Tuning a minibinder against a DUF3304 protein

The target is a DUF3304 domain-containing protein from Pseudomonadota, or possibly one domain of it. The binding site spans several strands and nearby loops, including a run of glycines. Every structure and outcome described here comes from computational prediction rather than measurement.

Target sequence: MTSLTAFLWLVGCDAVLSQSRTVCVTGYNEHERGIHEYWLDDENKAGCHGNPPGRDVDQVFGGGGGFVCGCNVEPGKQVSLFWEFVQTPEDFDAKVPPEQRTVQVTIPQPESPSSRYLRVYFMEDGSTPLQWVDDMSAPELIPRKRESRV

The starting binder, 94 residues long: STVRVIMDEKHIEHLINAVRNSKVLSEEEKREALRLLEKIRRDEPLSNDELFDLGMILSKLLAAGELGPDTRIGVEREGDRKRMYLYDKYGNEL

Modelled complex:
Amino acid sequence: MTSLTAFLWLVGCDAVLSQSRTVCVTGYNEHERGIHEYWLDDENKAGCHGNPPGRDVDQVFGGGGGFVCGCNVEPGKQVSLFWEFVQTPEDFDAKVPPEQRTVQVTIPQPESPSSRYLRVYFMEDGSTPLQWVDDMSAPELIPRKRESRV
Amino acid sequence: STVRVIMDEKHIEHLINAVRNSKVLSEEEKREALRLLEKIRRDEPLSNDELFDLGMILSKLLAAGELGPDTRIGVEREGDRKRMYLYDKYGNEL
């Protein structure tokens, strides 16, 4: 008695899972260290990746030039964001493996149907904001101002 | 609204050859990519939709490995223009 009822509750409604959006991604890197490679939602073969260089000392961000188009994201989905820093020459010579990071991020909701560019920011504090934009203009995120010494 | 894109001649030729020889692009995608790359060569502006469509087509070549090993596509602002270029995974322009 009752085993068939449990099976009915296990059959979820998956009919609304096809909300992926095809986009271009661009990486912006606040670190002085270059990012050798990042992948957004690579476990699902989304194809969203990049290679933003580190910022120069007088820049807000490195990167922003490189992009990949034709990758797929689903607004509202929580996914993994992976990245690997470029090794220093000292680390390479000492055979120290490259430093890697993985975080969970939620793909934000786009502000309009025409939003087709997704920016991935790599902030010095370790946060990785994602931002929808309509074109490749200058980044809107401003790094936290460094406290100056008097 | 429109954007002017500039690209080094050797990079345009590399992309044109990859488009013509592609095993993953449809014939319509090949025609559109070649049309857009010729507009860039002639210094004709692209619409924002045209730039996005070009980006979509060229990224199919990237995903298929048809641009060569470790090749990336970059776009950077240069005054009121966009410079499109090819670079390797270390950031060195090809």

In the binder's third helix, D49 forms a salt bridge with target R116, L51 rests on target M136, and F52 lies against target C24, R116 and Y117. Further along, M56 and S59 meet target C69. In the binder's second strand, I73 and V75 pair backbone to backbone with target F67 and G65. Each step mutates the incumbent, the best design so far, and is compared with it.

Step 1 is F52D/K89S, and the variant is predicted to bind far worse. Binder F52 gives up its ring for a short acid, while loop residue K89, which leaned on target H36, shrinks to serine. No reliable pose emerges, and the pair alone cannot show which mutation is responsible.

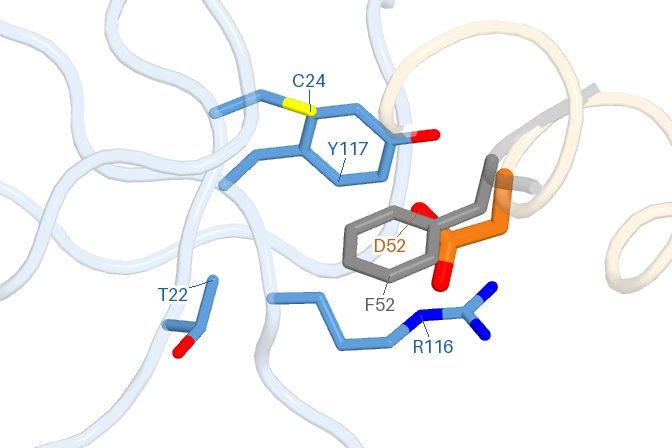
F52D laid onto the earlier design's pose near target C24, R116 and Y117, with the old side chain gray, the new one orange and target residues blue. Only one of the repeated predictions is pictured each time, with dashes for its possible hydrogen bonds; the text counts only contacts that most of the models share.

Step 2, F52L alone, underperforms heavily in silico, and the binder cannot be placed with confidence. Leucine keeps this helix position hydrophobic, so the patch formed by target C24, R116 and Y117 seems to need more, perhaps the breadth of a flat ring.

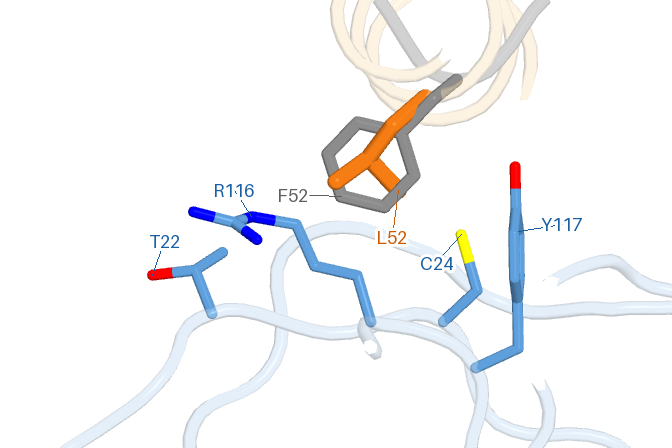
F52L beside target T22, C24, R116 and Y117.

With F52V in step 3, the predicted effect is strongly negative. The pose is again uncertain. Valine is shorter still and less comfortable in a helix, and it probably cannot cover the surface that phenylalanine did.

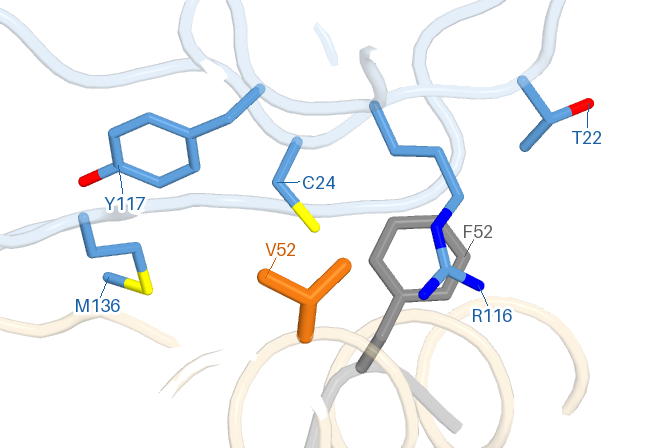
F52V with target C24, R116, Y117 and M136.

Step 4, F52E/V75Y, is far inferior by the score and yields no dependable pose. Glutamate could in principle pair with target R116, but it costs the ring. Tyrosine may also crowd the spot where binder V75 met target F67 and M136. The starting design remains the incumbent.

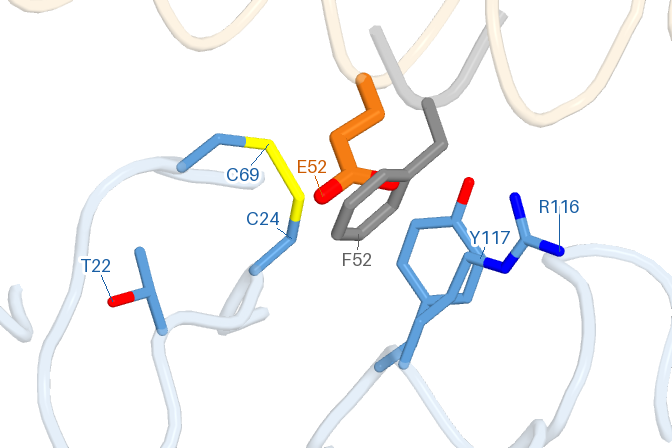
F52E among target C24, C69, R116 and Y117.

K89R, in step 5, leaves predicted binding about the same. Either side chain reaches from the binder's loop to target H36, as one might expect of two long, positive residues. The mutation is not kept.

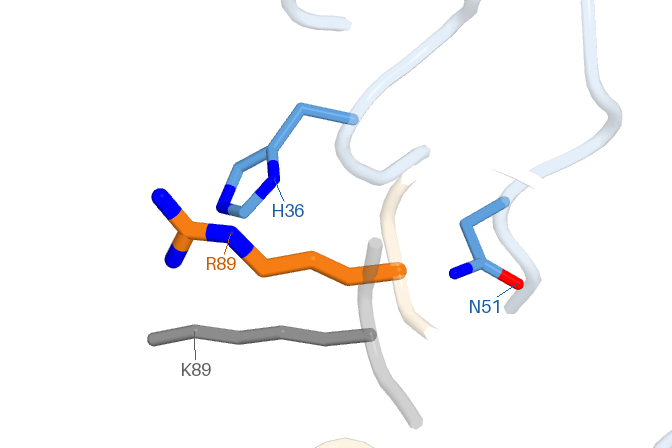
K89R near target H36 and N51.

Step 6 makes R77P, which is expected to enhance affinity. Arginine at this position in the second strand had no stable partner on the target, whereas proline nestles against target A138. Its compact ring may suit that loop, and it may also stiffen the binder's backbone. This variant becomes the incumbent.

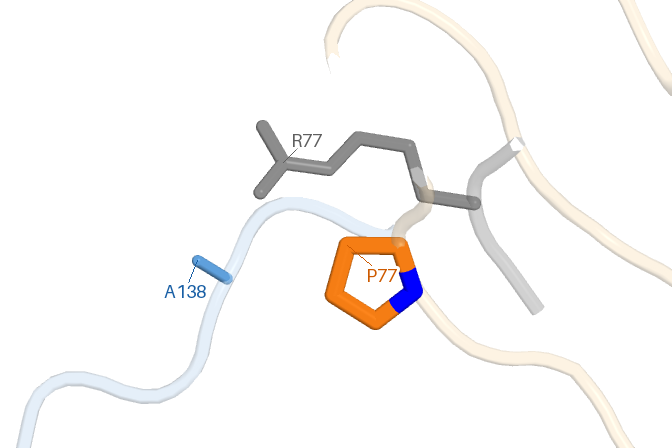
R77P next to target A138.

In step 7, L51Y/F52D is predicted to bind much worse, with no trustworthy pose. These helix neighbours covered target M136 and the patch around target Y117. Tyrosine's own effect is hidden, but the result matches the earlier replacements of binder F52.

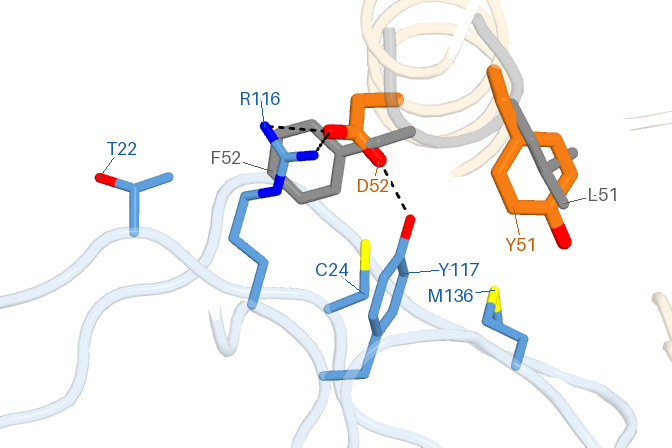
L51Y/F52D with target C24, R116, Y117 and M136.

Step 8, N48D/E76R, is level with the incumbent by the score and is set aside. In the third helix, N48 had a backbone hydrogen bond with target R116; aspartate lacks it and sits near the similarly charged target D135. Position 76, in the second strand, only grazes target G63 either way. The contacts do not explain why the apparent repulsion brings no net cost.

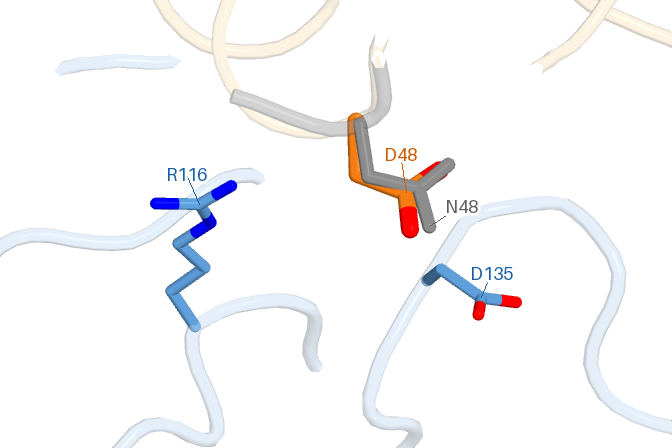
N48D beside target R116 and D135.

M56D/S59A, step 9, is expected to reduce affinity sharply. In the binder's third helix, methionine lay across target T22 and C69, while aspartate scarcely reaches C69. Alanine still touches target C69 but lacks the hydroxyl that bonded to its backbone. Binder K82 also loses contact with target M136. Lost packing and the lost hydrogen bond could both contribute.

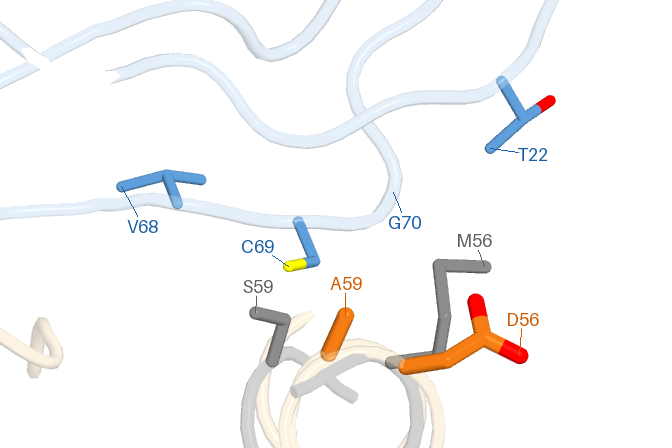
M56D/S59A with target T22, V68, C69 and G70.

Step 10, R72F/E76R, outperforms the incumbent in silico. In the second strand, F72 settles against target N51, which arginine only brushed, while R76 makes a glancing contact with target S137. Binder K82 leaves target M136 for a salt bridge with D135 and a hydrogen bond with S137. The new packing and polar contacts may both help, though neither mutation is tested alone. Both carry forward.

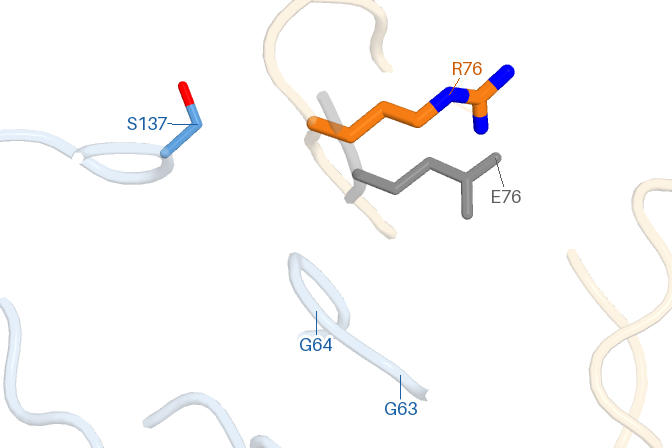
E76R near target G63, G64 and S137.

For step 11, D49H/K82L, the predicted effect is large and positive. Histidine gives up the helix's salt bridge with target R116. In the third strand, leucine trades lysine's bonds to target D135 and S137 for nonpolar contact with M136.

The surroundings shift too. Binder N48 moves its hydrogen bonding from target R116 to Y117 and D134, and binder L51 gains target Y117. Binder V75 loses its bond to target G65, and binder Y87 its packing on target G66. A closer fit around target M136 and Y117 plausibly outweighs these losses, but the credit belongs to the pair, which joins the incumbent.

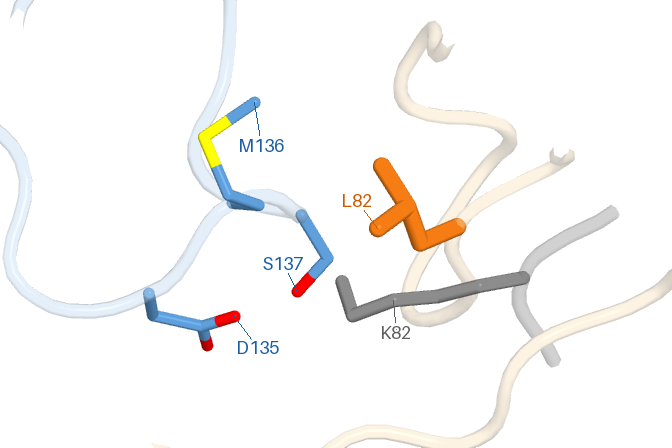
K82L with target D135, M136 and S137.

Step 12, G55Y/M84F, is predicted to bind far worse. Helix residue G55 lay just within reach of target F67 and C69, and M84, in the third strand, rested on target F67. Adding bulky rings here may overfill the space, though no reliable pose is available to check that.

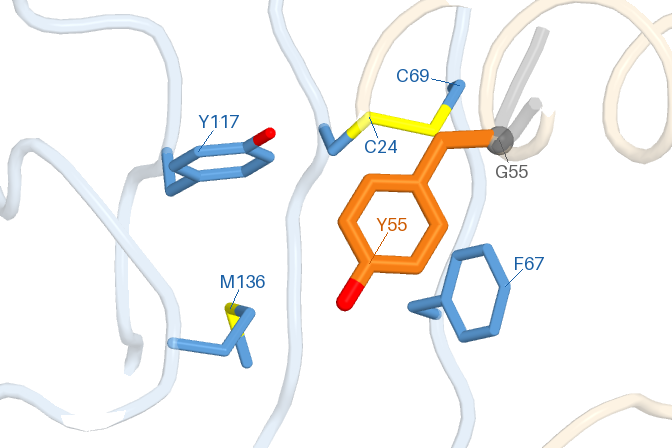
G55Y among target C24, F67, C69, Y117 and M136.

In step 13, R76I/P77R is much inferior by the score. Binder position 76 stays on the fringe, but P77, which by now touches target Y28, S137 and E140, gives way to an arginine that packs only against S137. Further away, binder L51, F52 and V75 lose target Y117, T22 and T26, respectively, suggesting a wider loosening.

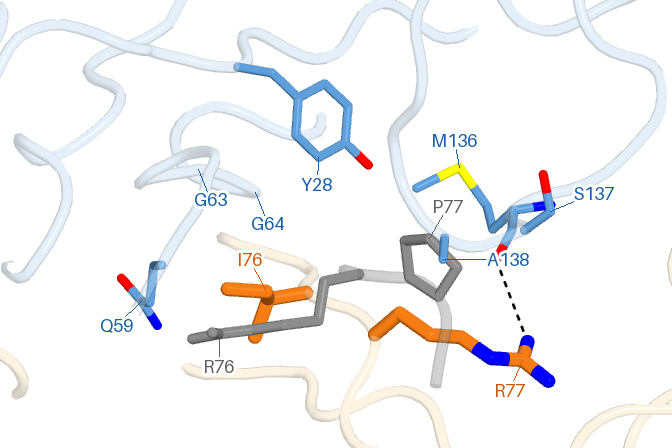
R76I/P77R with target Y28, Q59, G63, G64 and S137.

Step 14 brings F72N/V75H, which underperforms by a wide margin in silico. Position 72 of the binder now only skims target N51, before and after mutation. Histidine keeps valine's contacts with target T26, F67, M136 and G64 but drops a backbone hydrogen bond with Y28. Binder L51 and F52 again lose some packing, and binder Y87 loses its hydrogen bond to target N51. A larger, more polar residue in valine's place may nudge the binder out of position.

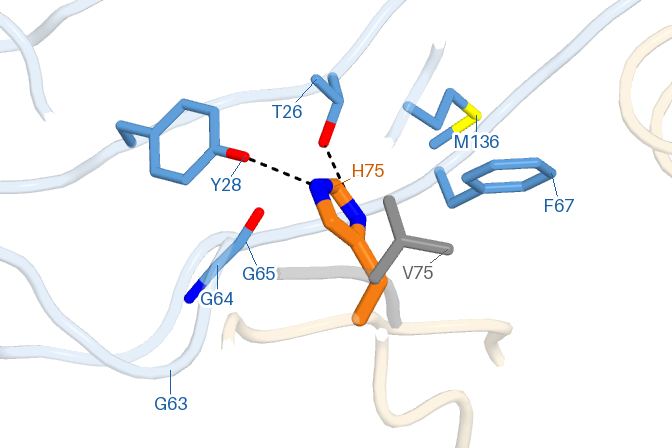
V75H surrounded by target T26, Y28, G64, F67 and M136.

V3N/Y85T, in step 15, is expected to reduce affinity greatly. Binder loop position 3 hardly meets the target in either form. In the third strand, Y85 donated a hydrogen bond to the backbone of target G63, and threonine appears too short to do so. Binder P77 slides from target S137 to A138 and P139, while binder L51 and V75 shed contacts.

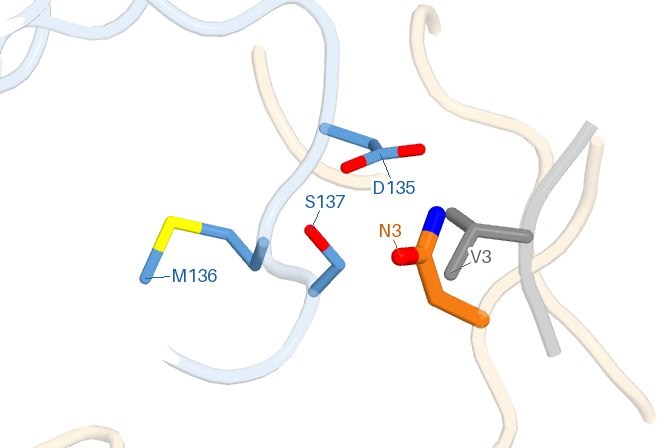
V3N near target D135, M136 and S137.

Step 16 is Y87R, and its predicted effect is neutral. In the third strand, arginine preserves the hydrogen bond to target N51 and the contact with target P53. It packs less widely and bonds to the target backbone at G64 instead of G66. Either long, polar side chain seems adequate, and the incumbent keeps tyrosine.

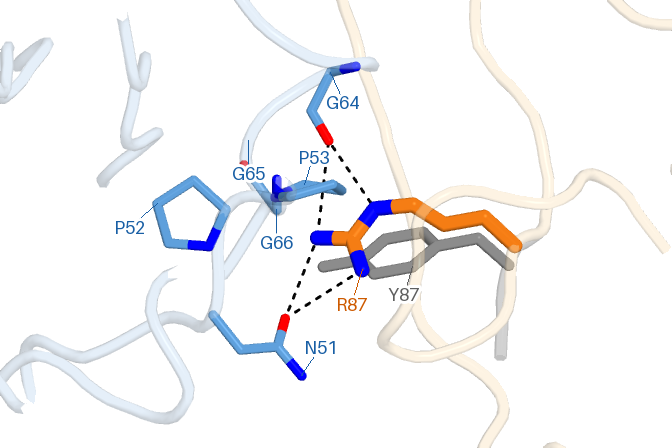
Y87R beside target N51, P53, G64, G65 and G66.

With K23D/P77F in step 17, the design is predicted to bind much worse. Binder loop position 23 has no lasting target contact either way, although its charge reversal could matter indirectly. Phenylalanine lies on target M136, S137 and A138, abandoning proline's contacts with Y28 and E140. Some contacts appear elsewhere, including with target D135, but binder L51, F52 and V75 all lose packing, as though the binder shifts to make room.

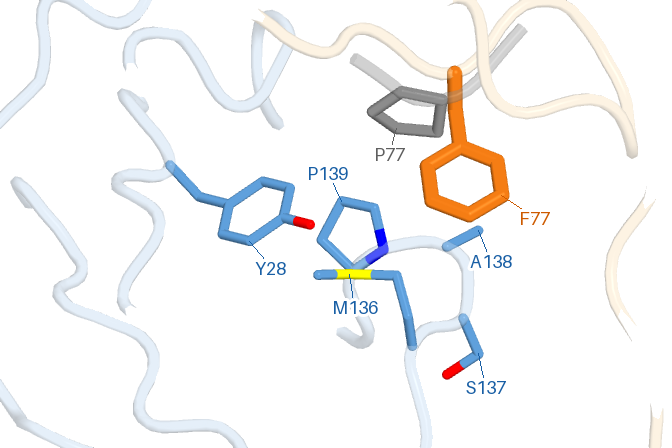
P77F, with the old binder laid onto the new pose, near target Y28, M136, S137, A138 and P139.

Step 18, P77R alone, is inferior by the score. Arginine keeps target S137 and forms a salt bridge with target E140, but loses target Y28. The charge pair apparently cannot replace proline's fit or rigidity. The setback is smaller than in step 13, suggesting that R76I added to the cost there.

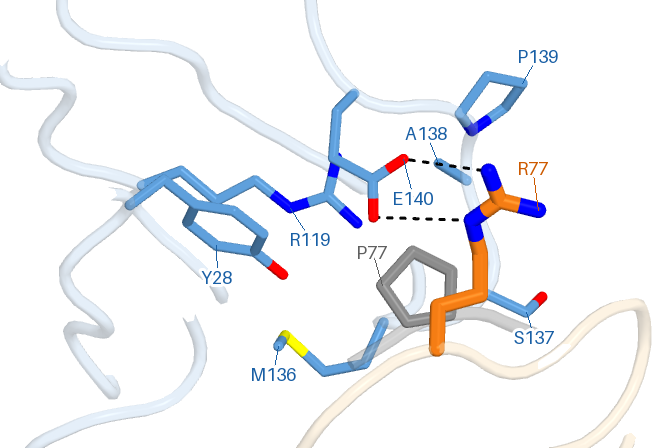
P77R with target Y28, R119, S137 and E140.

The best design overall is the incumbent from step 11, carrying D49H/R72F/E76R/P77 in place of the original residues, with that proline coming from R77P, together with K82L. It is predicted to bind far better than the start, and its interface is modelled with confidence.

Final sequence: STVRVIMDEKHIEHLINAVRNSKVLSEEEKREALRLLEKIRRDEPLSNHELFDLGMILSKLLAAGELGPDTFIGVRPEGDRLRMYLYDKYGNEL

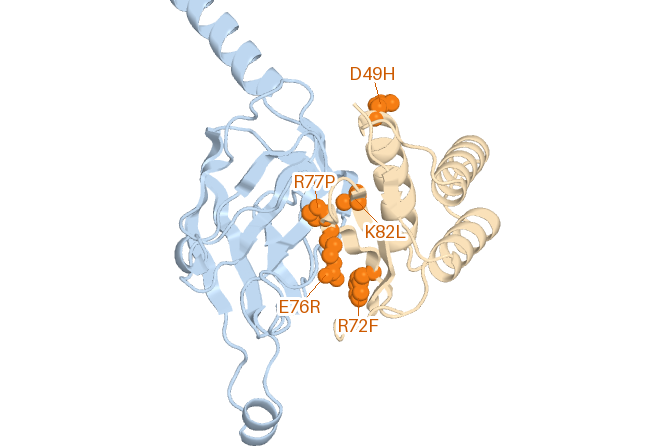
The final complex, with the target pale blue, the binder pale orange and side chains that differ from the start as orange spheres.

The predictions favor a binder that lays a largely nonpolar helix face on this target. Its clearest requirement is F52, against target T22, V23, C24, R116 and Y117; smaller hydrophobic residues do not substitute, and every variant with an acid there fares badly. Around it, the favored helix has L51 on target Y117 and M136, M56 and the S59 hydroxyl at target C69, and N48 hydrogen-bonded to target Y117 and D134.

In the binder's strands, the predictions favor backbone pairing from I73 and V75 to target F67 and G64, a compact P77 against target Y28, and nonpolar L82 and M84 on target M136 and F67. Long hydrogen-bonding side chains at binder positions 85 and 87 reach the target's glycine loop, with tyrosine or arginine serving at 87. Paired mutations suggest avoiding extra bulk at binder positions 55, 75, 77 and 84, an acid at 56, and shorter side chains at 59 and 85. Salt bridges at the rim appear to be a poor trade for close packing.